# Fitting a helical minibinder to an HNH endonuclease

The target is a NUMOD4 motif-containing HNH endonuclease from Ruminococcus sp., or possibly one domain of it.

Target sequence: MKEIFKKVTLKGFERYSVSNYGNVRNNISGNVLSKRKASNGYLRVNLRTGTVPYEKPTVVHVHRLVAEAFLPPIEGKPYVNHIDGNKENNVVDNLEWCTPQENSEHAYRTKADYREECKVNIVKAQNRCKKKLKMIVNGKVQCVFGSKSEAAKKLGVNEKTIYNYLHGATKPIGYELLEVM

Starting binder, 68 residues: PKMPEEERYAFYYDLIDLIEMTPGLSEKEREEWKRKVEKLFEKVKGMSFEEAREEFDYLMEAFRRQFQ

The binder has three helices and lays the first across a patch of target loops and strands. There the target offers packing surfaces at Ile28, Pro53 and Tyr54, a polar cluster of Asn26, Ser29 and Asn31, and further polar partners in Asn46 and Arg48.

Every complex here is a model, and every binding outcome is predicted from those models rather than measured. Each mutant is built from and compared with the baseline, the best design so far. Replacements are always in the binder.

## 1. Glu5 to Met

Glu5, early in helix 1, has no stable contact with the target. With Met in its place, predicted binding is preserved. Met5 rests against target Pro53, but this added nonpolar contact apparently counts for little, and the baseline stays.

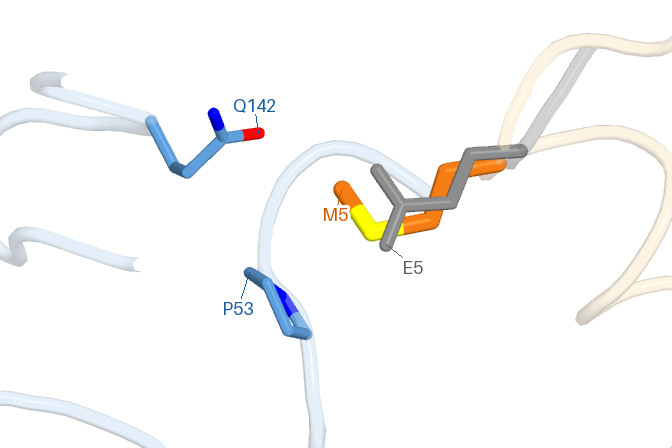
Glu5 to Met near target Pro53 and Gln142, with the old side chain gray, the new one orange and target residues blue. Throughout, dashed lines are the polar contacts of just the one model drawn; the discussion ignores those that don't recur across predictions.

## 2. Tyr9 to Phe, Asp17 to Ala, Arg64 to Glu

In helix 1, Tyr9 lies against target Pro53 and Tyr54, while Asp17 hydrogen-bonds to target Asn46 and forms a salt bridge with target Arg48. Arg64, in helix 3, grazes target Val32.

Relative to the baseline, this mutant is expected to bind far worse, and it is dropped. No reliable bound arrangement emerges. Losing the Asp17 carboxylate is a plausible cause, though the other replacements may contribute.

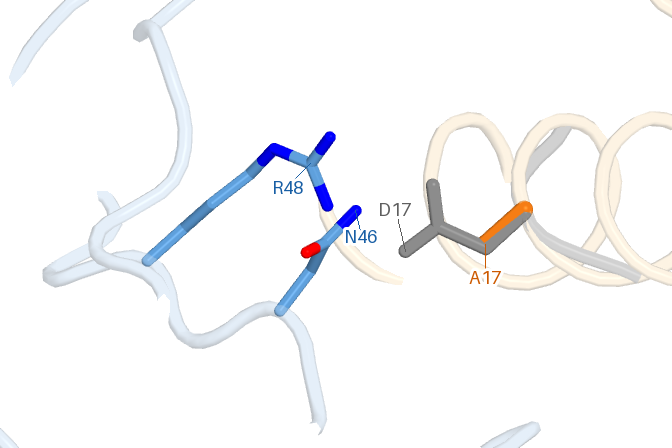
Asp17 to Ala, overlaid on the earlier pose beside target Asn46 and Arg48.

## 3. Glu6 to Arg, Tyr13 to Trp, Leu18 to Ile

Along helix 1, Glu6 brushes target Arg15 and Gly50, and Leu18 just reaches target Ser34. Tyr13 nestles against target Arg48 and Tyr54 and hydrogen-bonds to the target backbone at Tyr54 and Glu55.

Here's the deal with this variant: it is predicted to bind far worse, so it is discarded. Its placement is uncertain, but bulkier Trp lacks the tyrosine hydroxyl, and Arg6 might repel target Arg15.

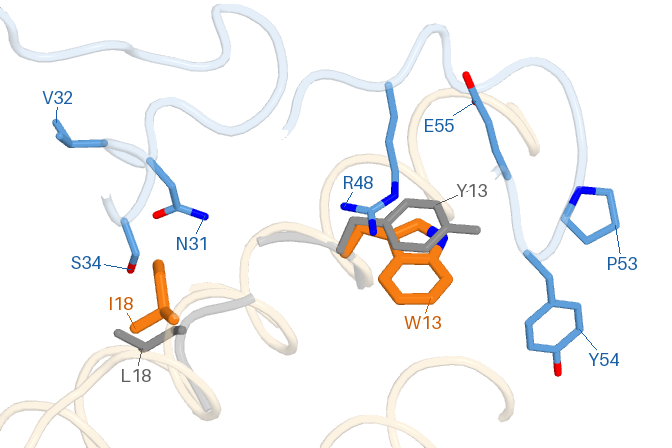
Tyr13 to Trp and Leu18 to Ile, with target residues including Ser34, Arg48, Tyr54 and Glu55.

## 4. Phe41 to Leu

Phe41 sits in helix 2 without a lasting target contact. The computed result for Leu is tighter binding, and this mutant becomes the baseline.

Leu41 itself only skims target Tyr54, but binder Glu38 gains a hydrogen bond to that tyrosine, and binder Glu42 gains one to target Asn138. The smaller side chain may let helix 2 settle more comfortably against the target.

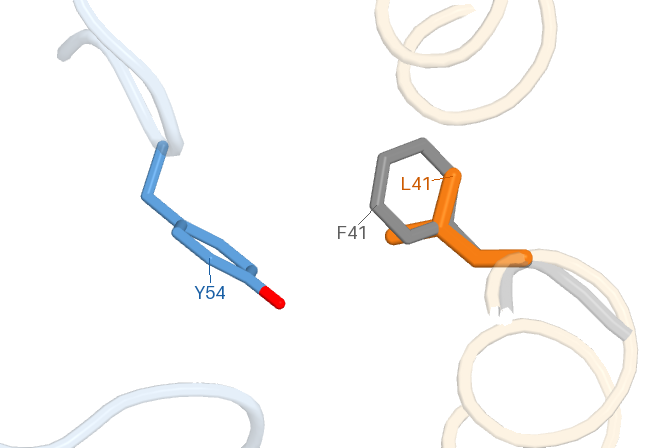
Phe41 to Leu beside target Tyr54.

## 5. Tyr12 to Trp, Glu38 to Leu, Glu42 to Met

Tyr12, in helix 1, leans on target Tyr54. The two glutamates make the hydrogen bonds just described, and Glu38 also lies against target Tyr54 and Ile173.

What this variant does to predicted binding is reduce it sharply, so the baseline stands. No dependable complex is modeled. Leu and Met cannot reproduce those hydrogen bonds, and Trp might crowd target Tyr54, but these effects cannot be separated.

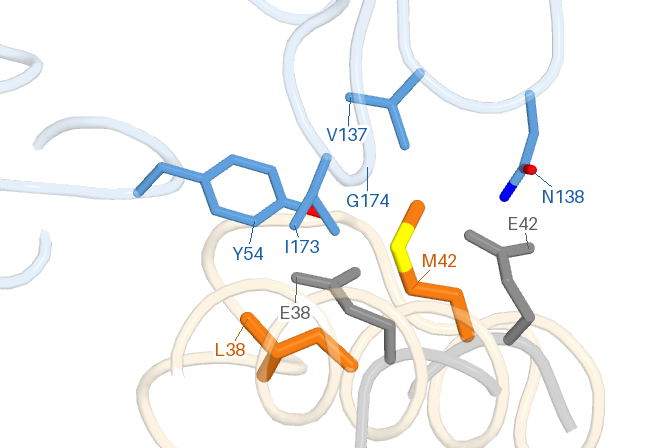
Glu38 to Leu and Glu42 to Met, overlaid on the earlier pose near target Tyr54, Asn138 and Ile173.

## 6. Met3 to Ile

Met3, in the loop before helix 1, has no regular partner on the target. In the Ile mutant, predicted binding is enhanced, and the replacement is carried forward.

Ile3 finds no partner either, although binder Phe49 in helix 3 now meets target Ile28. The benefit may be indirect, perhaps through altered packing within the binder.

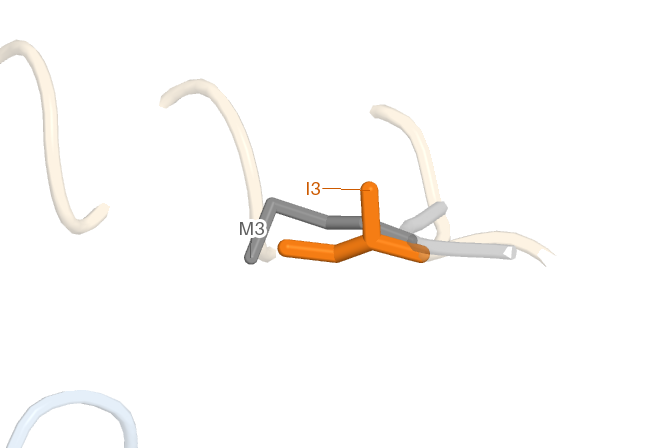
Met3 to Ile, with no target residue close enough to draw.

## 7. Glu42 to Lys

In the current baseline, Glu42 of helix 2 no longer holds a consistent target contact. Relative to that baseline, the Lys mutant is predicted to bind about the same and is not kept. Lys42 is equally unengaged, which may be why reversing the charge matters so little.

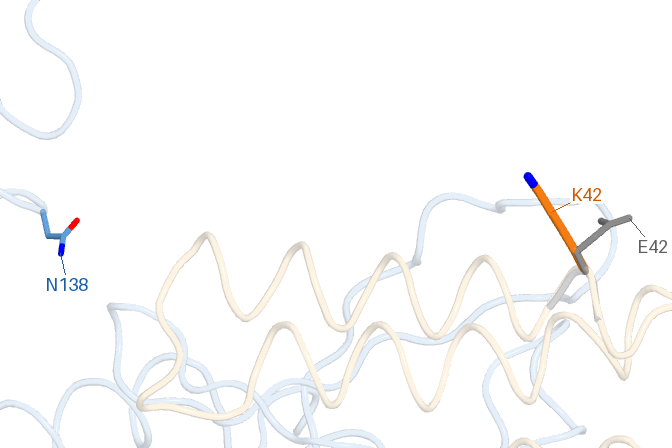
Glu42 to Lys near target Asn138.

## 8. Ala10 to Trp, Asp17 to Glu, Arg53 to Glu

In helix 1, Ala10 sits against target Ile28, and Asp17 engages target Asn46 and Arg48. From helix 3, Arg53 hydrogen-bonds to the backbone of target Ser29.

The story with this variant is much worse predicted binding, and it is set aside. The model cannot place it with confidence. Trp may be too large for the alanine's space, though lengthening residue 17 or reversing the charge at 53 could also hurt.

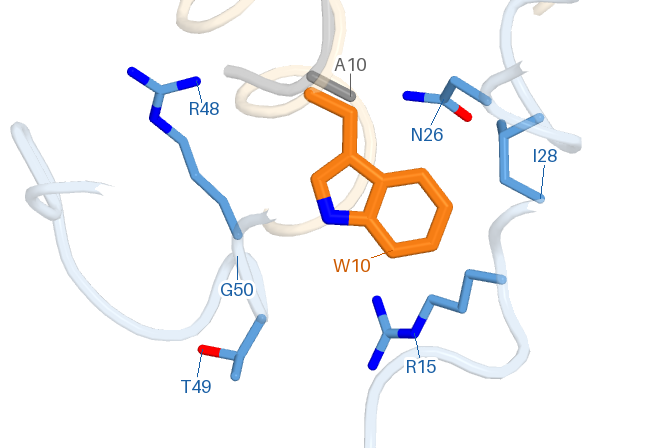
Ala10 to Trp among target residues including Asn26, Ile28, Arg48 and Gly50.

## 9. Glu7 to Asn, Ala10 to Leu, Glu20 to Gln

All three lie in helix 1, where Glu7 and Ala10 contact target Ile28 and Glu20 now only brushes target Arg36. Computed binding for this mutant is far weaker, leaving the baseline unchanged.

Asn7 and Leu10 still meet target Ile28, and Leu10 also reaches target Gly50 and bonds through its backbone to target Asn26. Gln20 has no steady partner, and binder Met21 loses target Asn46. The contacts do not clearly explain so large a drop, though extra bulk at position 10 could shift the helix.

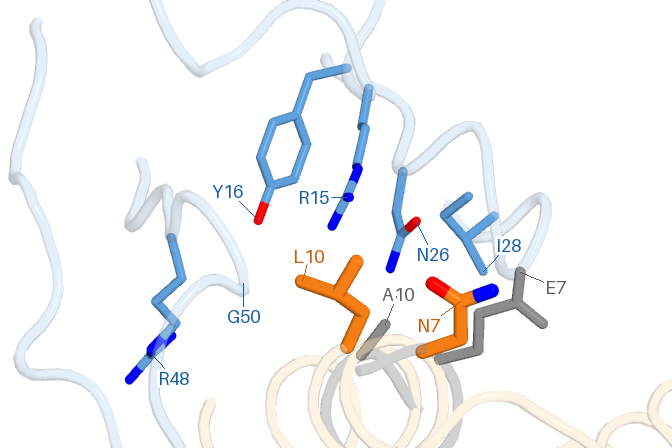
Ala10 to Leu and Glu7 to Asn near target Arg15, Asn26, Ile28 and Gly50.

## 10. Asp14 to Leu

From the middle of helix 1, Asp14 hydrogen-bonds to target Asn26, Ser29 and Asn31. What Leu does to expected binding is cut it severely, and it is rejected.

No trustworthy pose results. Leu is roughly similar in shape to Asp but has no side-chain hydrogen-bonding groups, so it probably leaves the target's polar cluster unsatisfied.

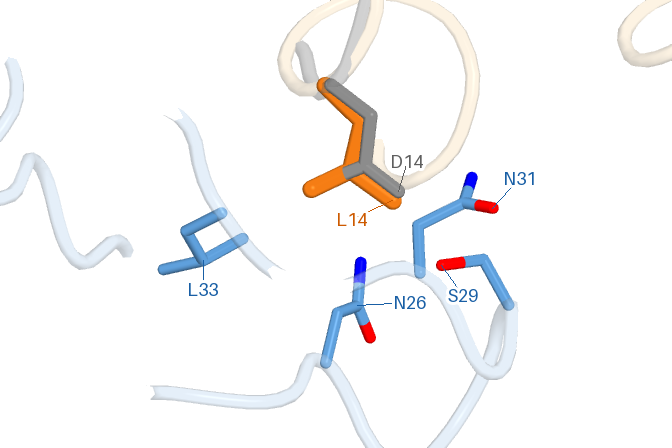
Asp14 to Leu, overlaid on the earlier pose with target Asn26, Ser29, Asn31 and Leu33.

## 11. Ile16 to Val, Met21 to Asn, Phe49 to Leu

In helix 1, Ile16 makes no persistent target contact, while Met21 stretches across target Ser34, Lys35, Arg36 and Asn46. Phe49, in helix 3, touches target Ile28. In this mutant, predicted binding is diminished, and the baseline holds.

Asn21 hydrogen-bonds to target Ser34 and still meets target Arg36 but covers less of the patch. Neither Val16 nor Leu49 engages the target. Reduced packing at 21 and 49 may outweigh the new bond.

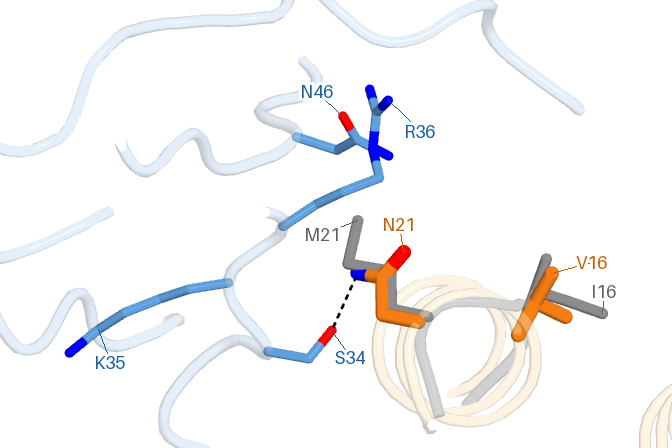
Met21 to Asn and Ile16 to Val, with target Ser34, Lys35, Arg36 and Asn46.

## 12. Pro4 to Ser, Arg53 to Lys, Glu55 to Ser

Pro4 in the opening loop and Glu55 in helix 3 lack stable target contacts, while Arg53 bonds to the backbone of target Ser29. Relative to the baseline, this mutant is predicted to bind better, and all three replacements are kept.

Neither new serine engages the target, and Lys53 only grazes target Ser29. Elsewhere, binder Glu6, Tyr13 and Glu38 gain packing against target Ile28, Glu55 and Tyr54, respectively. The binder may be seated better, but no single replacement can take the credit.

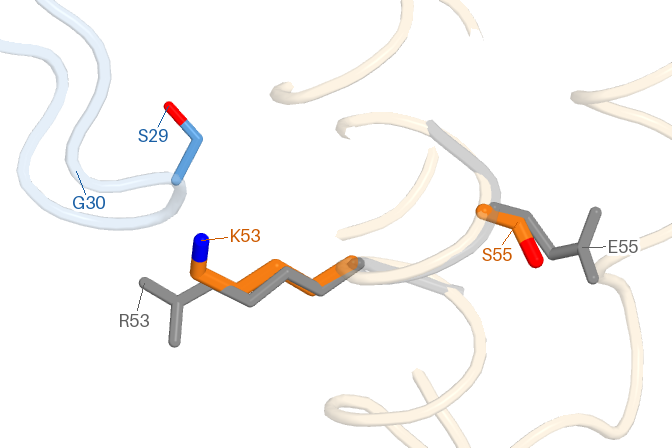
Arg53 to Lys and Glu55 to Ser, with target Ser29 and Gly30.

## 13. Tyr9 to Trp, Asp14 to Val, Glu38 to Arg

Tyr9 rests on target Pro53 and Tyr54, Asp14 bonds to the polar cluster, and Glu38 bonds to target Tyr54. Here's the deal with this combination: it is expected to bind far worse, and it goes no further.

Trp9 keeps the same partners, but Val14 merely touches target Asn31, and Arg38 lies against target Tyr54 and Ile173 without a hydrogen bond. Binder Leu41 also loses target Tyr54. The missing hydrogen bonds are a likely cause, consistent with mutant 10.

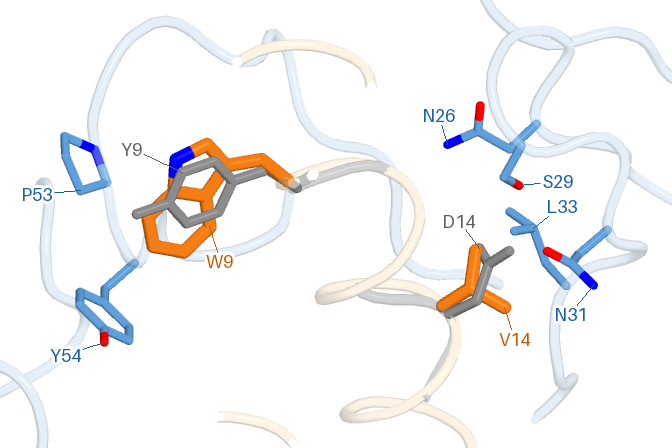
Asp14 to Val and Tyr9 to Trp, with target Asn26, Ser29, Asn31, Pro53 and Tyr54.

## 14. Leu18 to Glu

Leu18, in helix 1, makes only glancing contact with target Ser34. Computed binding for the Glu mutant is weaker, so Leu stays.

Glu18 gains a hydrogen bond to target Ser34, and binder Lys53 gains one to the backbone of target Ser29. However, binder Glu38 and Leu41 lose their packing against target Tyr54, and binder Met60 loses target Asn31. A charge here may tilt the binder, costing more than the new bonds return.

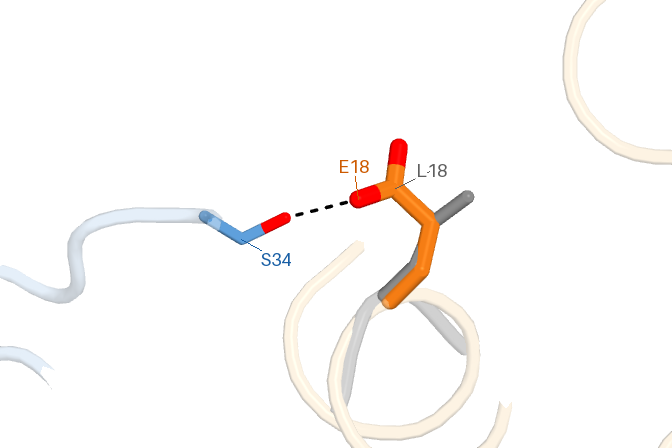
Leu18 to Glu beside target Ser34.

## 15. Arg35 to Glu

Binder Arg35, in helix 2, sits clear of the target. What Glu does to predicted binding is essentially nothing, and the baseline is retained. The new side chain also makes no contact, suggesting that charge here is of little consequence.

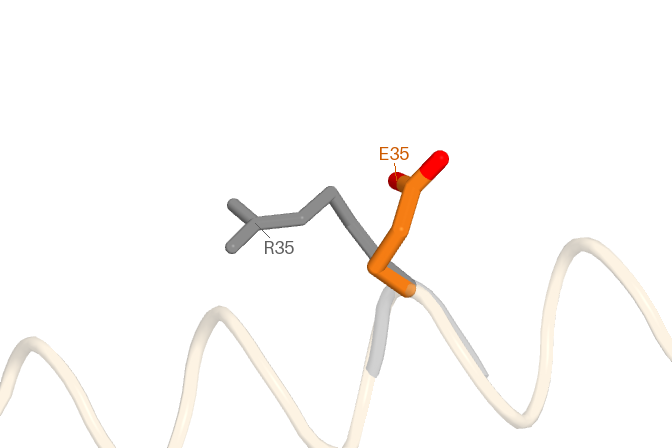
Arg35 to Glu, with no target residue near enough to show.

## 16. Asp17 to Pro

Asp17 links helix 1 to target Asn46 and Arg48. In the Pro mutant, predicted binding is greatly diminished, and Asp is kept.

Pro17 loses both partners and just brushes target Ser34, while binder Tyr13 loses its hydrogen bonds to the target backbone at Val52 and Glu55. Proline removes the charge and can distort a helix, and both probably contribute.

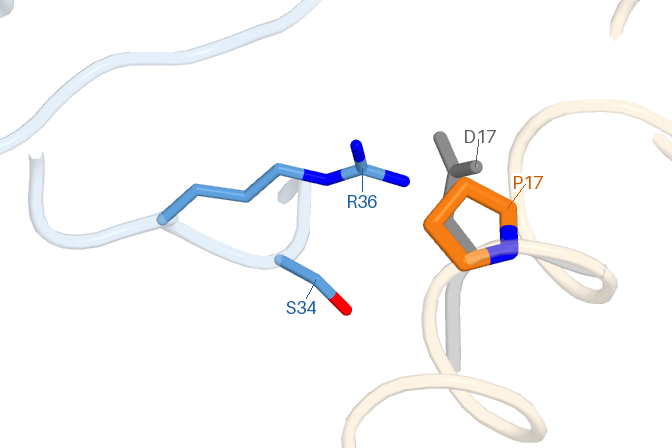
Asp17 to Pro, with target Ser34 and Arg36.

## What this target wants from a binder

The best design is mutant 12, which combines Met3 to Ile, Pro4 to Ser, Phe41 to Leu, Arg53 to Lys and Glu55 to Ser. It is predicted to bind far better than the start, with a confidently modeled interface.

Final sequence: PKISEEERYAFYYDLIDLIEMTPGLSEKEREEWKRKVEKLLEKVKGMSFEEAKESFDYLMEAFRRQFQ

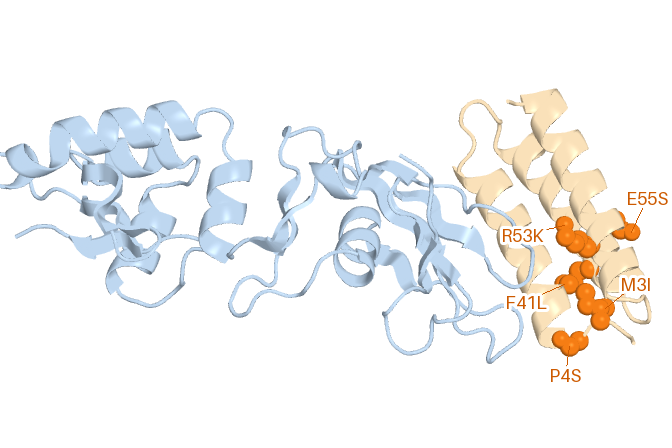
The final complex, with the target pale blue, the binder pale orange and side chains that differ from the start as orange spheres.

The predictions favor keeping the binding face of helix 1 intact. The clearest case is Asp14, whose short carboxylate suits target Asn26, Ser29 and Asn31. Asp17 pairs with target Asn46 and Arg48, and every mutant altering it fares far worse. Evidence from combined replacements, which is less certain, favors a small Ala10 against target Ile28, binder Tyr12 and Tyr13 beside target Tyr54, and a long, nonpolar Met21 across target Ser34 to Arg36. Binder Tyr9 adds an aromatic ring against target Pro53 and Tyr54.

Around that face, the models favor Leu over Phe at 41, with a hydrogen-bonding Glu38 at target Tyr54 and nonpolar support from binder Phe49 and Met60. The predicted gains come from replacements at or beyond the interface edge. The predictions argue against nonpolar residues in place of the two aspartates, bulk at 10, proline at 17, a negative charge at 18, and gaining a hydrogen bond at the expense of existing packing.